# Mutating a minibinder against GroES

The target was the co-chaperonin GroES from Ruminococcus.

Target sequence: MTMKPLADRVLIKVEKEEEKTVGGLVLATKNPAGVPAKGKVVACGEGKFSPNGTRVPMEVKVGDTVLISHSAGQTVKLDGEELTLVYESEILGITE

Starting binder sequence: SHHESPAARRRRILRAFARFARRNRRKLARASRADFRAVRDFFQALMWSGMSSREATRLFGRPKSAEEARRELARQGFRAVPSTLRRVVNVLN

All structures and binding effects described here were computed, and none was measured.

## 1. Thr84Ile

The first mutation replaced the binder's helical Thr84, which hydrogen-bonded to the target backbone at Ser89 and Ile91. The predicted effect was negative, and the starting design remained the incumbent, the best design so far. The mutant had no reliable modelled pose. Isoleucine lacks threonine's hydroxyl, so the loss of those hydrogen bonds probably hurt this arrangement.

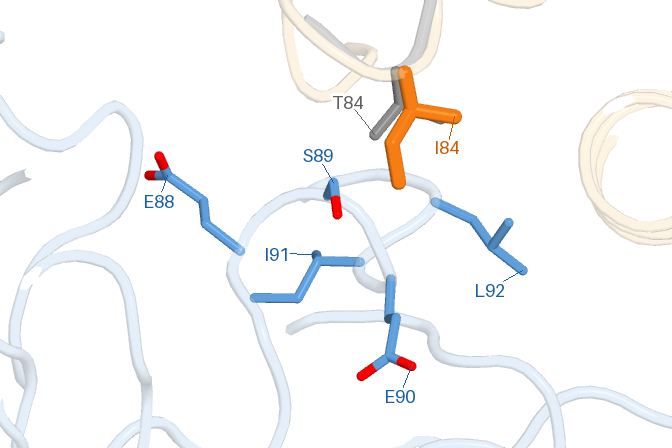
Thr84Ile overlaid on the incumbent's pose near target Ser89, Ile91 and Leu92, with the old side chain gray, the new one orange and target residues blue. The close-ups each come from a single predicted structure, whose polar contacts are dashed; the text goes by what most predictions agree on, which may be fewer bonds.

## 2. Phe78Arg

Phe78, on the binder's strand, lay against target Gly93. With arginine there, the mutant was a poorer predicted binder and could not be placed with confidence. Glycine leaves the backbone exposed, and a flat ring probably covered that surface better than a flexible, charged chain.

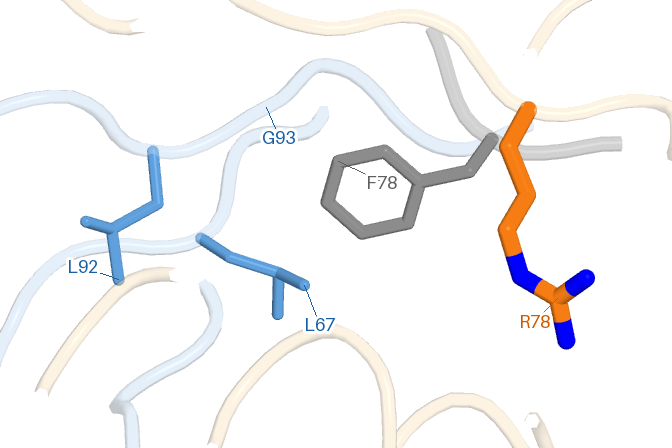
Phe78Arg overlaid on the incumbent's pose, beside target Leu67, Leu92 and Gly93.

## 3. Phe78Gln

The same ring over target Gly93 was next exchanged for neutral glutamine. This mutant came out behind in the prediction, again with an uncertain pose. Since both polar replacements lost, the likelier problem was removal of the hydrophobic ring rather than arginine's charge.

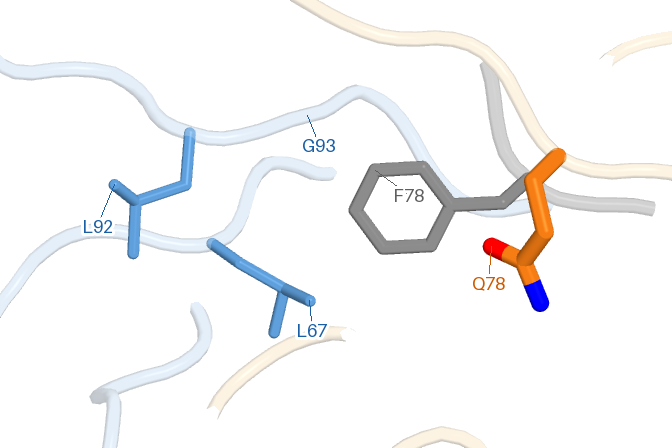
Phe78Gln superimposed on the incumbent's pose, with target Leu67, Leu92 and Gly93.

## 4. Arg79Ile

The binder's strand residue Arg79 paired backbone to backbone with target Ile94, packed against it, and formed a salt bridge with target Glu96. The isoleucine mutant was predicted to bind more tightly and became the incumbent.

Ile79 gave up the salt bridge but kept the backbone bond and the packing, while binder Trp48 gained contact with target Gly34. Beta-branched residues favor strands, so isoleucine may have steadied the pairing while offering a suitably nonpolar neighbor to target Ile94.

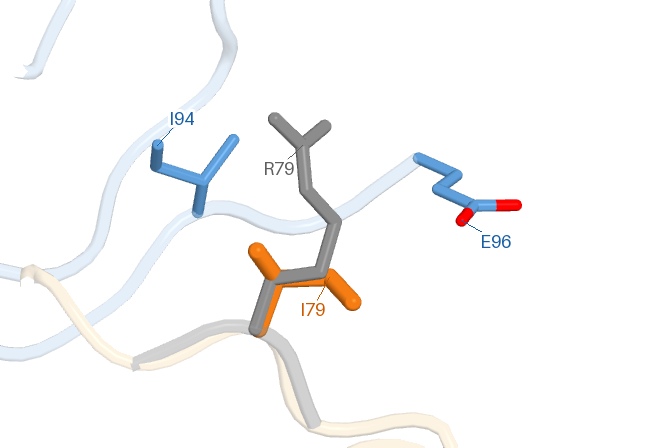
Arg79Ile beside target Ile94 and Glu96.

## 5. Trp48Ala/Thr84Ile

Trp48, in the binder's second helix, rested on target Gly34, Val35 and Pro36 and hydrogen-bonded to the Gly34 backbone, while binder Thr84 bonded to the backbone of target Ile91. Replacing both had a strongly negative predicted effect. No dependable pose emerged, and this mutant alone could not show which mutation was responsible.

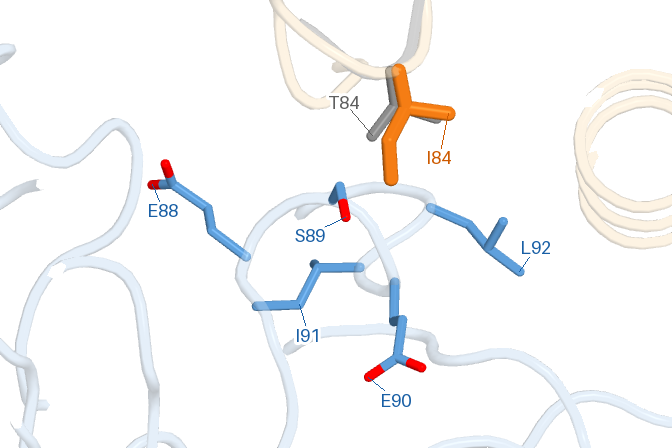
Thr84Ile from the double mutant, overlaid on the incumbent's pose near target Ser89, Ile91 and Leu92.

## 6. Ile79Tyr/Val81Pro

Binder Ile79 paired with target Ile94, and Val81, in the following loop, touched target Glu59, Ile91, Gly93 and Ile94. With tyrosine and proline in their places, the mutant was predicted to bind more weakly. Its placement was unresolved. Proline restricts the backbone and has no amide hydrogen, and tyrosine is bulkier than isoleucine, so either could have disturbed the strand pairing.

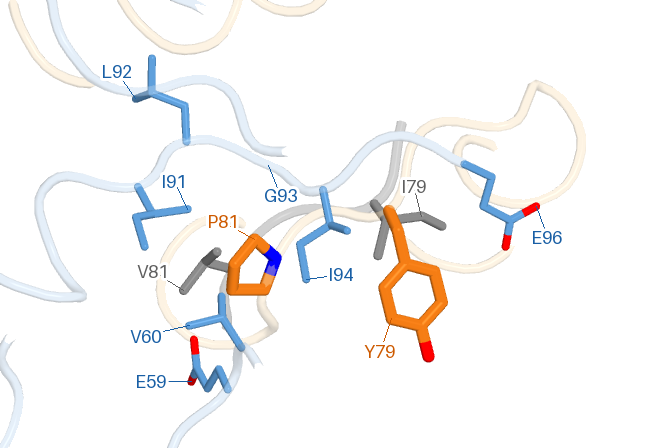
Ile79Tyr/Val81Pro with target Glu59, Ile91, Gly93, Ile94 and Glu96.

## 7. Trp48Ala

This mutation alone removed the binder's indole ring from target Gly34, Val35 and Pro36. The result was a far poorer predicted binder with no trustworthy pose. The incumbent's arrangement apparently relied on the ring's packing and hydrogen bond, whose loss could have been enough to explain mutant 5.

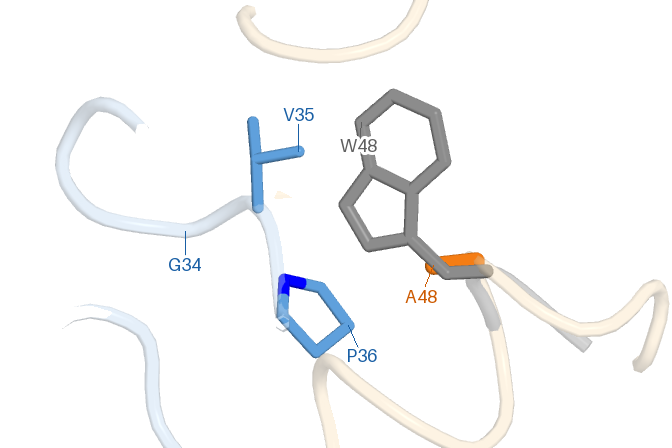
Trp48Ala laid onto the incumbent's pose at target Gly34, Val35 and Pro36.

## 8. Val81Asn

Asparagine replaced the binder's loop residue Val81, which nestled among target Glu59, Ile91, Gly93 and Ile94. The prediction put this mutant far behind and gave it no secure position. A polar amide was plausibly a poor substitute for valine while the loop sat against those isoleucines.

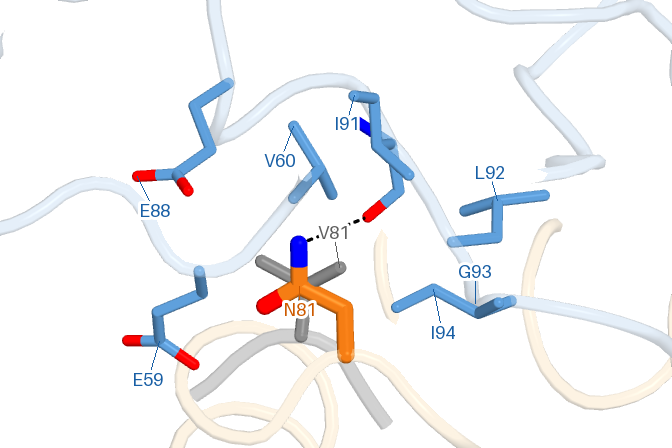
Val81Asn among target Glu59, Ile91, Leu92, Gly93 and Ile94.

## 9. Thr84Ile

Thr84Ile was tried on the incumbent carrying Ile79, where the threonine hydrogen-bonded to the backbone of target Ile91. The mutant was predicted to bind much more weakly, and its pose was uncertain. An uncompensated loss of the hydroxyl was again a likely cause, though the contacts did not explain why the penalty exceeded that in mutant 1.

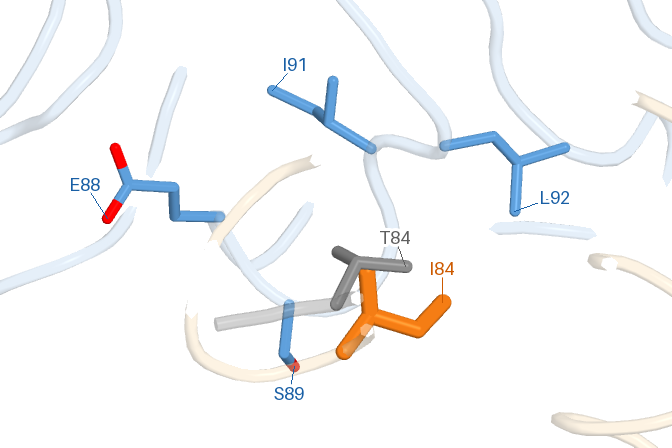
Thr84Ile near target Glu88, Ser89, Ile91 and Leu92.

## 10. Arg10Leu/Phe42Tyr

Arg10, in the binder's first helix, lay along target Pro32 and Val35 and hydrogen-bonded to the backbone of target Ala33. Phe42, in its second helix, only grazed target Leu92. The predicted effect of mutating both was strongly negative, leaving no reliable model of the complex. Leucine could not supply arginine's side-chain hydrogen bond, but tyrosine's added hydroxyl may also have contributed.

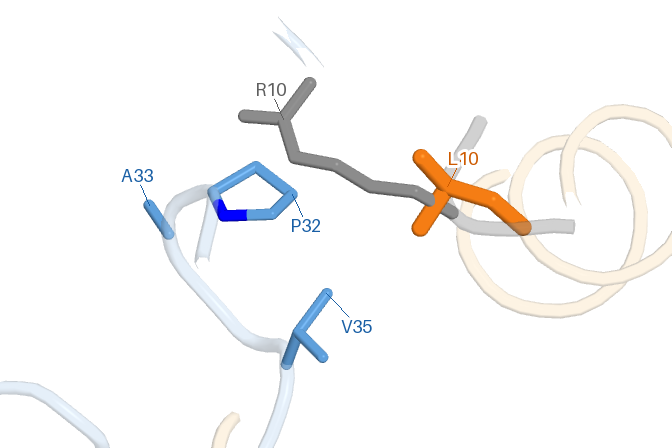
Arg10Leu beside target Pro32, Ala33 and Val35.

## 11. Asp41Leu

Asp41, in the binder's second helix, hydrogen-bonded to target Ser69 and touched both it and target Leu92. Leucine made this a much poorer predicted binder, with no settled pose. The site may have preferred a short, charged side chain to a purely hydrophobic one.

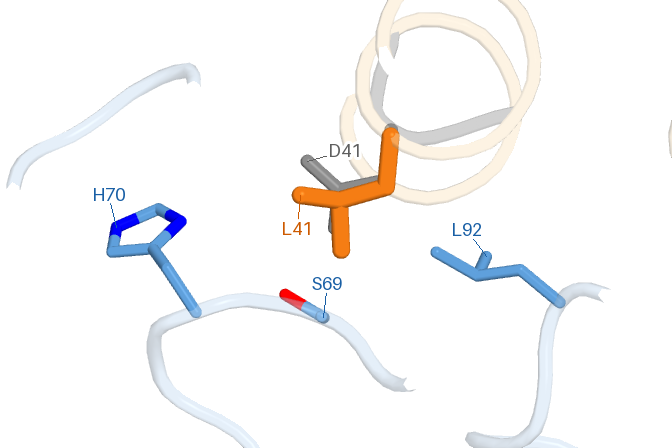
Asp41Leu overlaid on the incumbent's pose, with target Ser69, His70 and Leu92.

## 12. Val81Asn/Thr84Ile

This mutant replaced both binder Val81, which touched target Glu59, Ile91, Gly93 and Ile94, and binder Thr84, which bonded to the backbone of target Ile91. It came out far ahead in the prediction, and both mutations joined Arg79Ile in the incumbent.

The binder shifted on the target. Asn81 hydrogen-bonded to the backbone of target Ile91 and paired backbone to backbone with target Leu92, against which both new side chains packed. Binder Pro6 reached target Glu17, and binder Gln44 and Ala45 reached target Pro36. Meanwhile, binder Arg10 left target Pro32 and Ala33, and binder Trp48 lost its hydrogen bond to target Gly34.

Each mutation alone had been strongly unfavorable in this same background. Together they seemed to trade roles, with position 81 taking over the hydrogen bonding and position 84 supplying nonpolar packing.

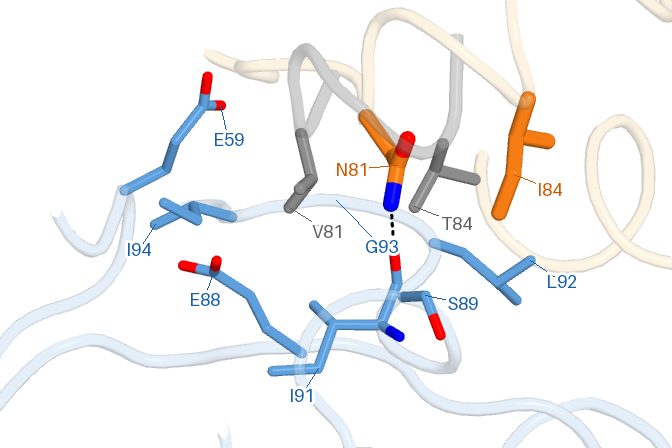
Val81Asn/Thr84Ile with target Glu59, Ser89, Ile91, Leu92 and Ile94.

## 13. Asp41Gln/Trp48Glu

In the shifted pose, binder Asp41 still bonded to target Ser69 and touched target Leu92, while binder Trp48 lay against target Glu17, Val35 and Leu67. With glutamine and glutamate substituted, the mutant was predicted to bind far more weakly and could not be reliably positioned. Glu48 may have been repelled by target Glu17, although losing the aspartate could equally have mattered.

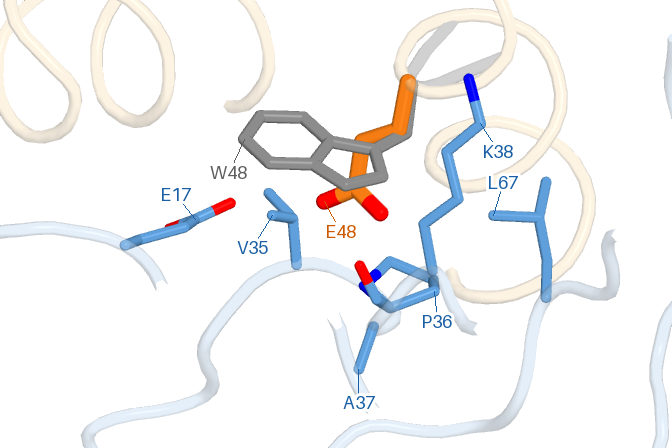
Trp48Glu overlaid on the incumbent's pose near target Glu17, Val35, Lys38 and Leu67.

## 14. Pro6Lys/Arg40Asn

Pro6, in the binder's first helix, touched target Glu17, whereas Arg40, in its second, made no consistent contact with the target. Changing them to lysine and asparagine had a negative predicted effect.

Lys6 kept the packing on target Glu17 and added a salt bridge to it. Binder Arg70 formed another with target Glu59, and binder Arg10 and Trp48 regained target Pro32 and Pro36, respectively. However, binder Ala45, Ser49 and Phe78 lost their respective contacts with target Pro36, Thr95 and Leu67. That packing may have been worth more than the salt bridges, but neither mutation was tested alone.

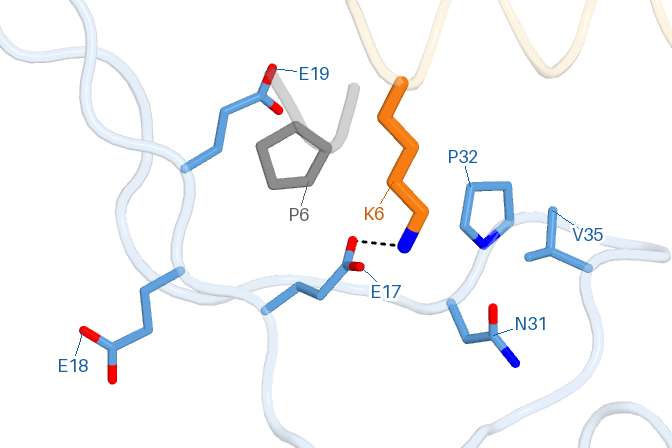
Pro6Lys near target Glu17, Glu18, Pro32 and Val35.

## 15. Arg10Phe/Asn81Trp

Binder Arg10 now formed a salt bridge with target Glu17 and touched target Val35, and binder Asn81 bonded to the target backbone at Ile91 and Leu92. Aromatic residues at both positions left the mutant far behind in the prediction, without a credible pose. Phenylalanine could not keep the salt bridge, and tryptophan may have crowded the loop; their separate costs were unknown.

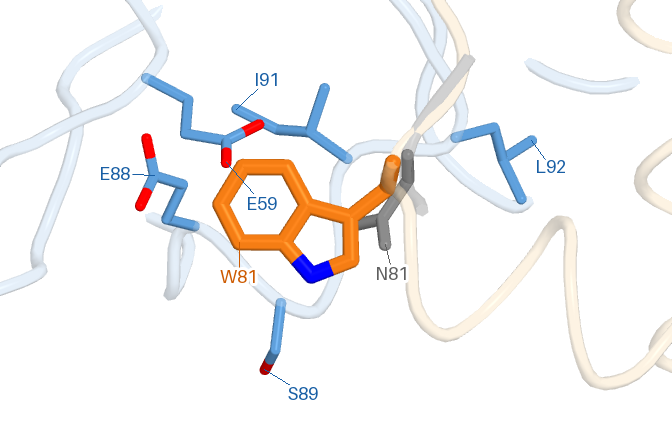
Asn81Trp superimposed on the incumbent's pose, with target Ser89, Ile91 and Leu92.

## 16. Trp48Ala

Alanine again replaced binder Trp48, which in this incumbent contacted target Glu17, Val35 and Leu67. The mutant was a better predicted binder, and the mutation was carried forward.

Ala48 only brushed target Pro36, Lys38 and Leu67, while binder Arg9 gained a salt bridge with target Glu17. The contrast with mutant 7 probably reflected the shifted pose. The ring had already lost its hydrogen bond, and removing it may have opened access to target Glu17.

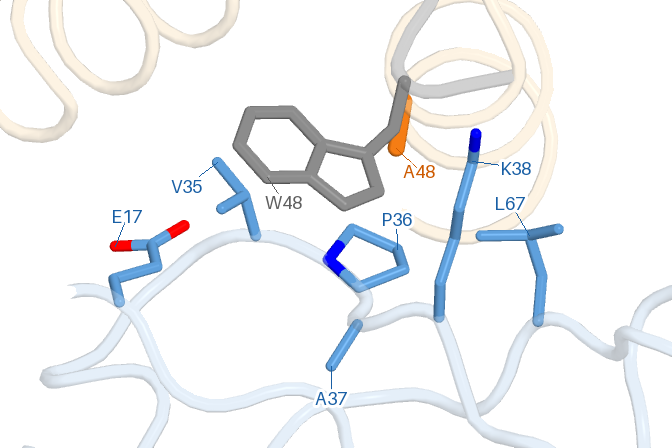
Trp48Ala among target Glu17, Val35, Pro36, Lys38 and Leu67.

## 17. Asp41Ala

Binder Asp41, which now simply rested against target Leu92, was shortened to alanine. The predicted effect was strongly negative, and no dependable pose was found. That modest contact did not explain so large a loss. Every mutant lacking this aspartate had fared badly, suggesting that its charge or shape mattered beyond the earlier bond to target Ser69.

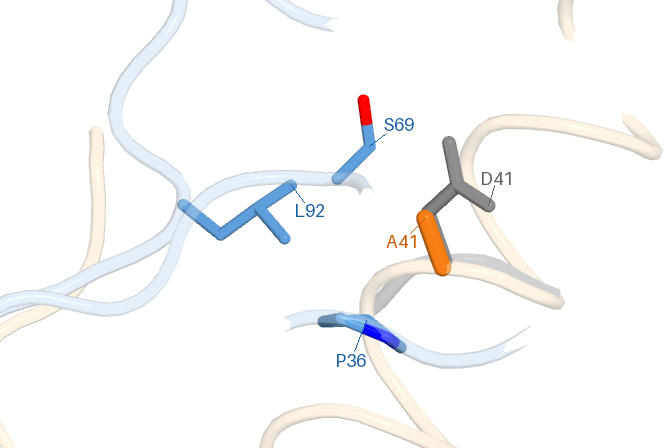
Asp41Ala laid onto the incumbent's pose near target Pro36, Ser69 and Leu92.

## 18. Ile79Arg/Asn81Val

Binder Ile79 paired with target Ile94, while binder Asn81 bonded to the target backbone at Ser89, Ile91 and Leu92. Returning both to their starting residues gave a far poorer predicted binder whose placement was uncertain. With Ile84 retained, neither side chain at 81 or 84 could form a hydrogen bond, as in mutants 1 and 9. Restoring Arg79 may have added to the loss.

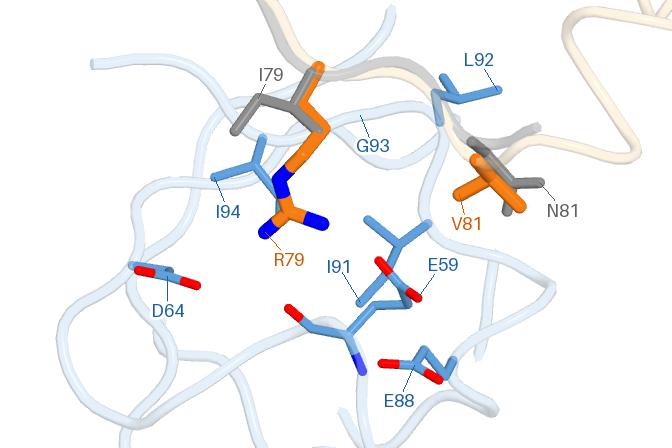
Ile79Arg/Asn81Val with target Glu59, Ile91, Leu92, Ile94 and Glu96.

## The final design and what the target favors

The best design was mutant 16, carrying Trp48Ala/Arg79Ile/Val81Asn/Thr84Ile. It was predicted to bind far more tightly than the starting design, with a confidently modelled interface.

Final sequence: SHHESPAARRRRILRAFARFARRNRRKLARASRADFRAVRDFFQALMASGMSSREATRLFGRPKSAEEARRELARQGFIANPSILRRVVNVLN

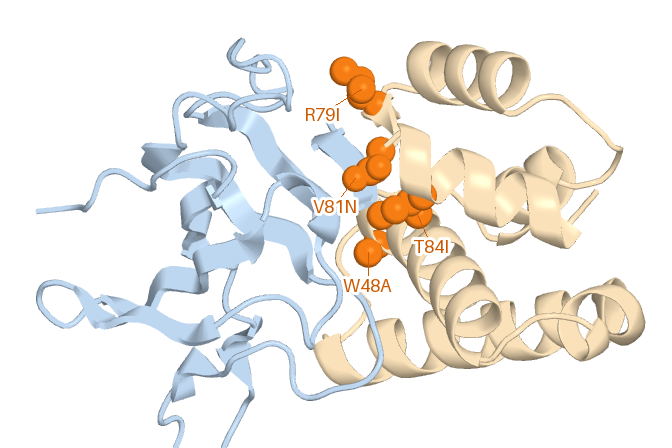
The whole final complex, with the target pale blue, the binder pale orange and the side chains that differ from the start as orange spheres.

The predictions favored a binder that followed the target's backbone, pairing binder Gly77, Ile79 and Asn81 with target Glu96, Ile94 and Leu92, respectively. Along this stretch they preferred a hydrophobic ring at binder position 78, over target Leu67 and Gly93, and beta-branched isoleucine at 79. They also favored a small hydrogen-bonding amide at 81 together with nonpolar isoleucine at 84, against target Leu92.

The binder's first two helices completed the modelled interface. Arg9 and Arg10 offered positive charge to target Glu17, binder Ile13 and Leu14 covered target Val35, and binder Gln44, Ala45 and Ser49 met the patch around target Pro36, Leu67 and Thr95, although none of these was mutated alone. Aspartate was preferred at binder position 41, and a small residue at 48 was favored only after the pose had shifted.

The predictions argued against polar replacements for binder Phe78, removing binder Asp41, and installing either Asn81 or Ile84 without its partner. Extra salt bridges did not guarantee a gain, and a mutation's predicted effect in one pose could reverse in another.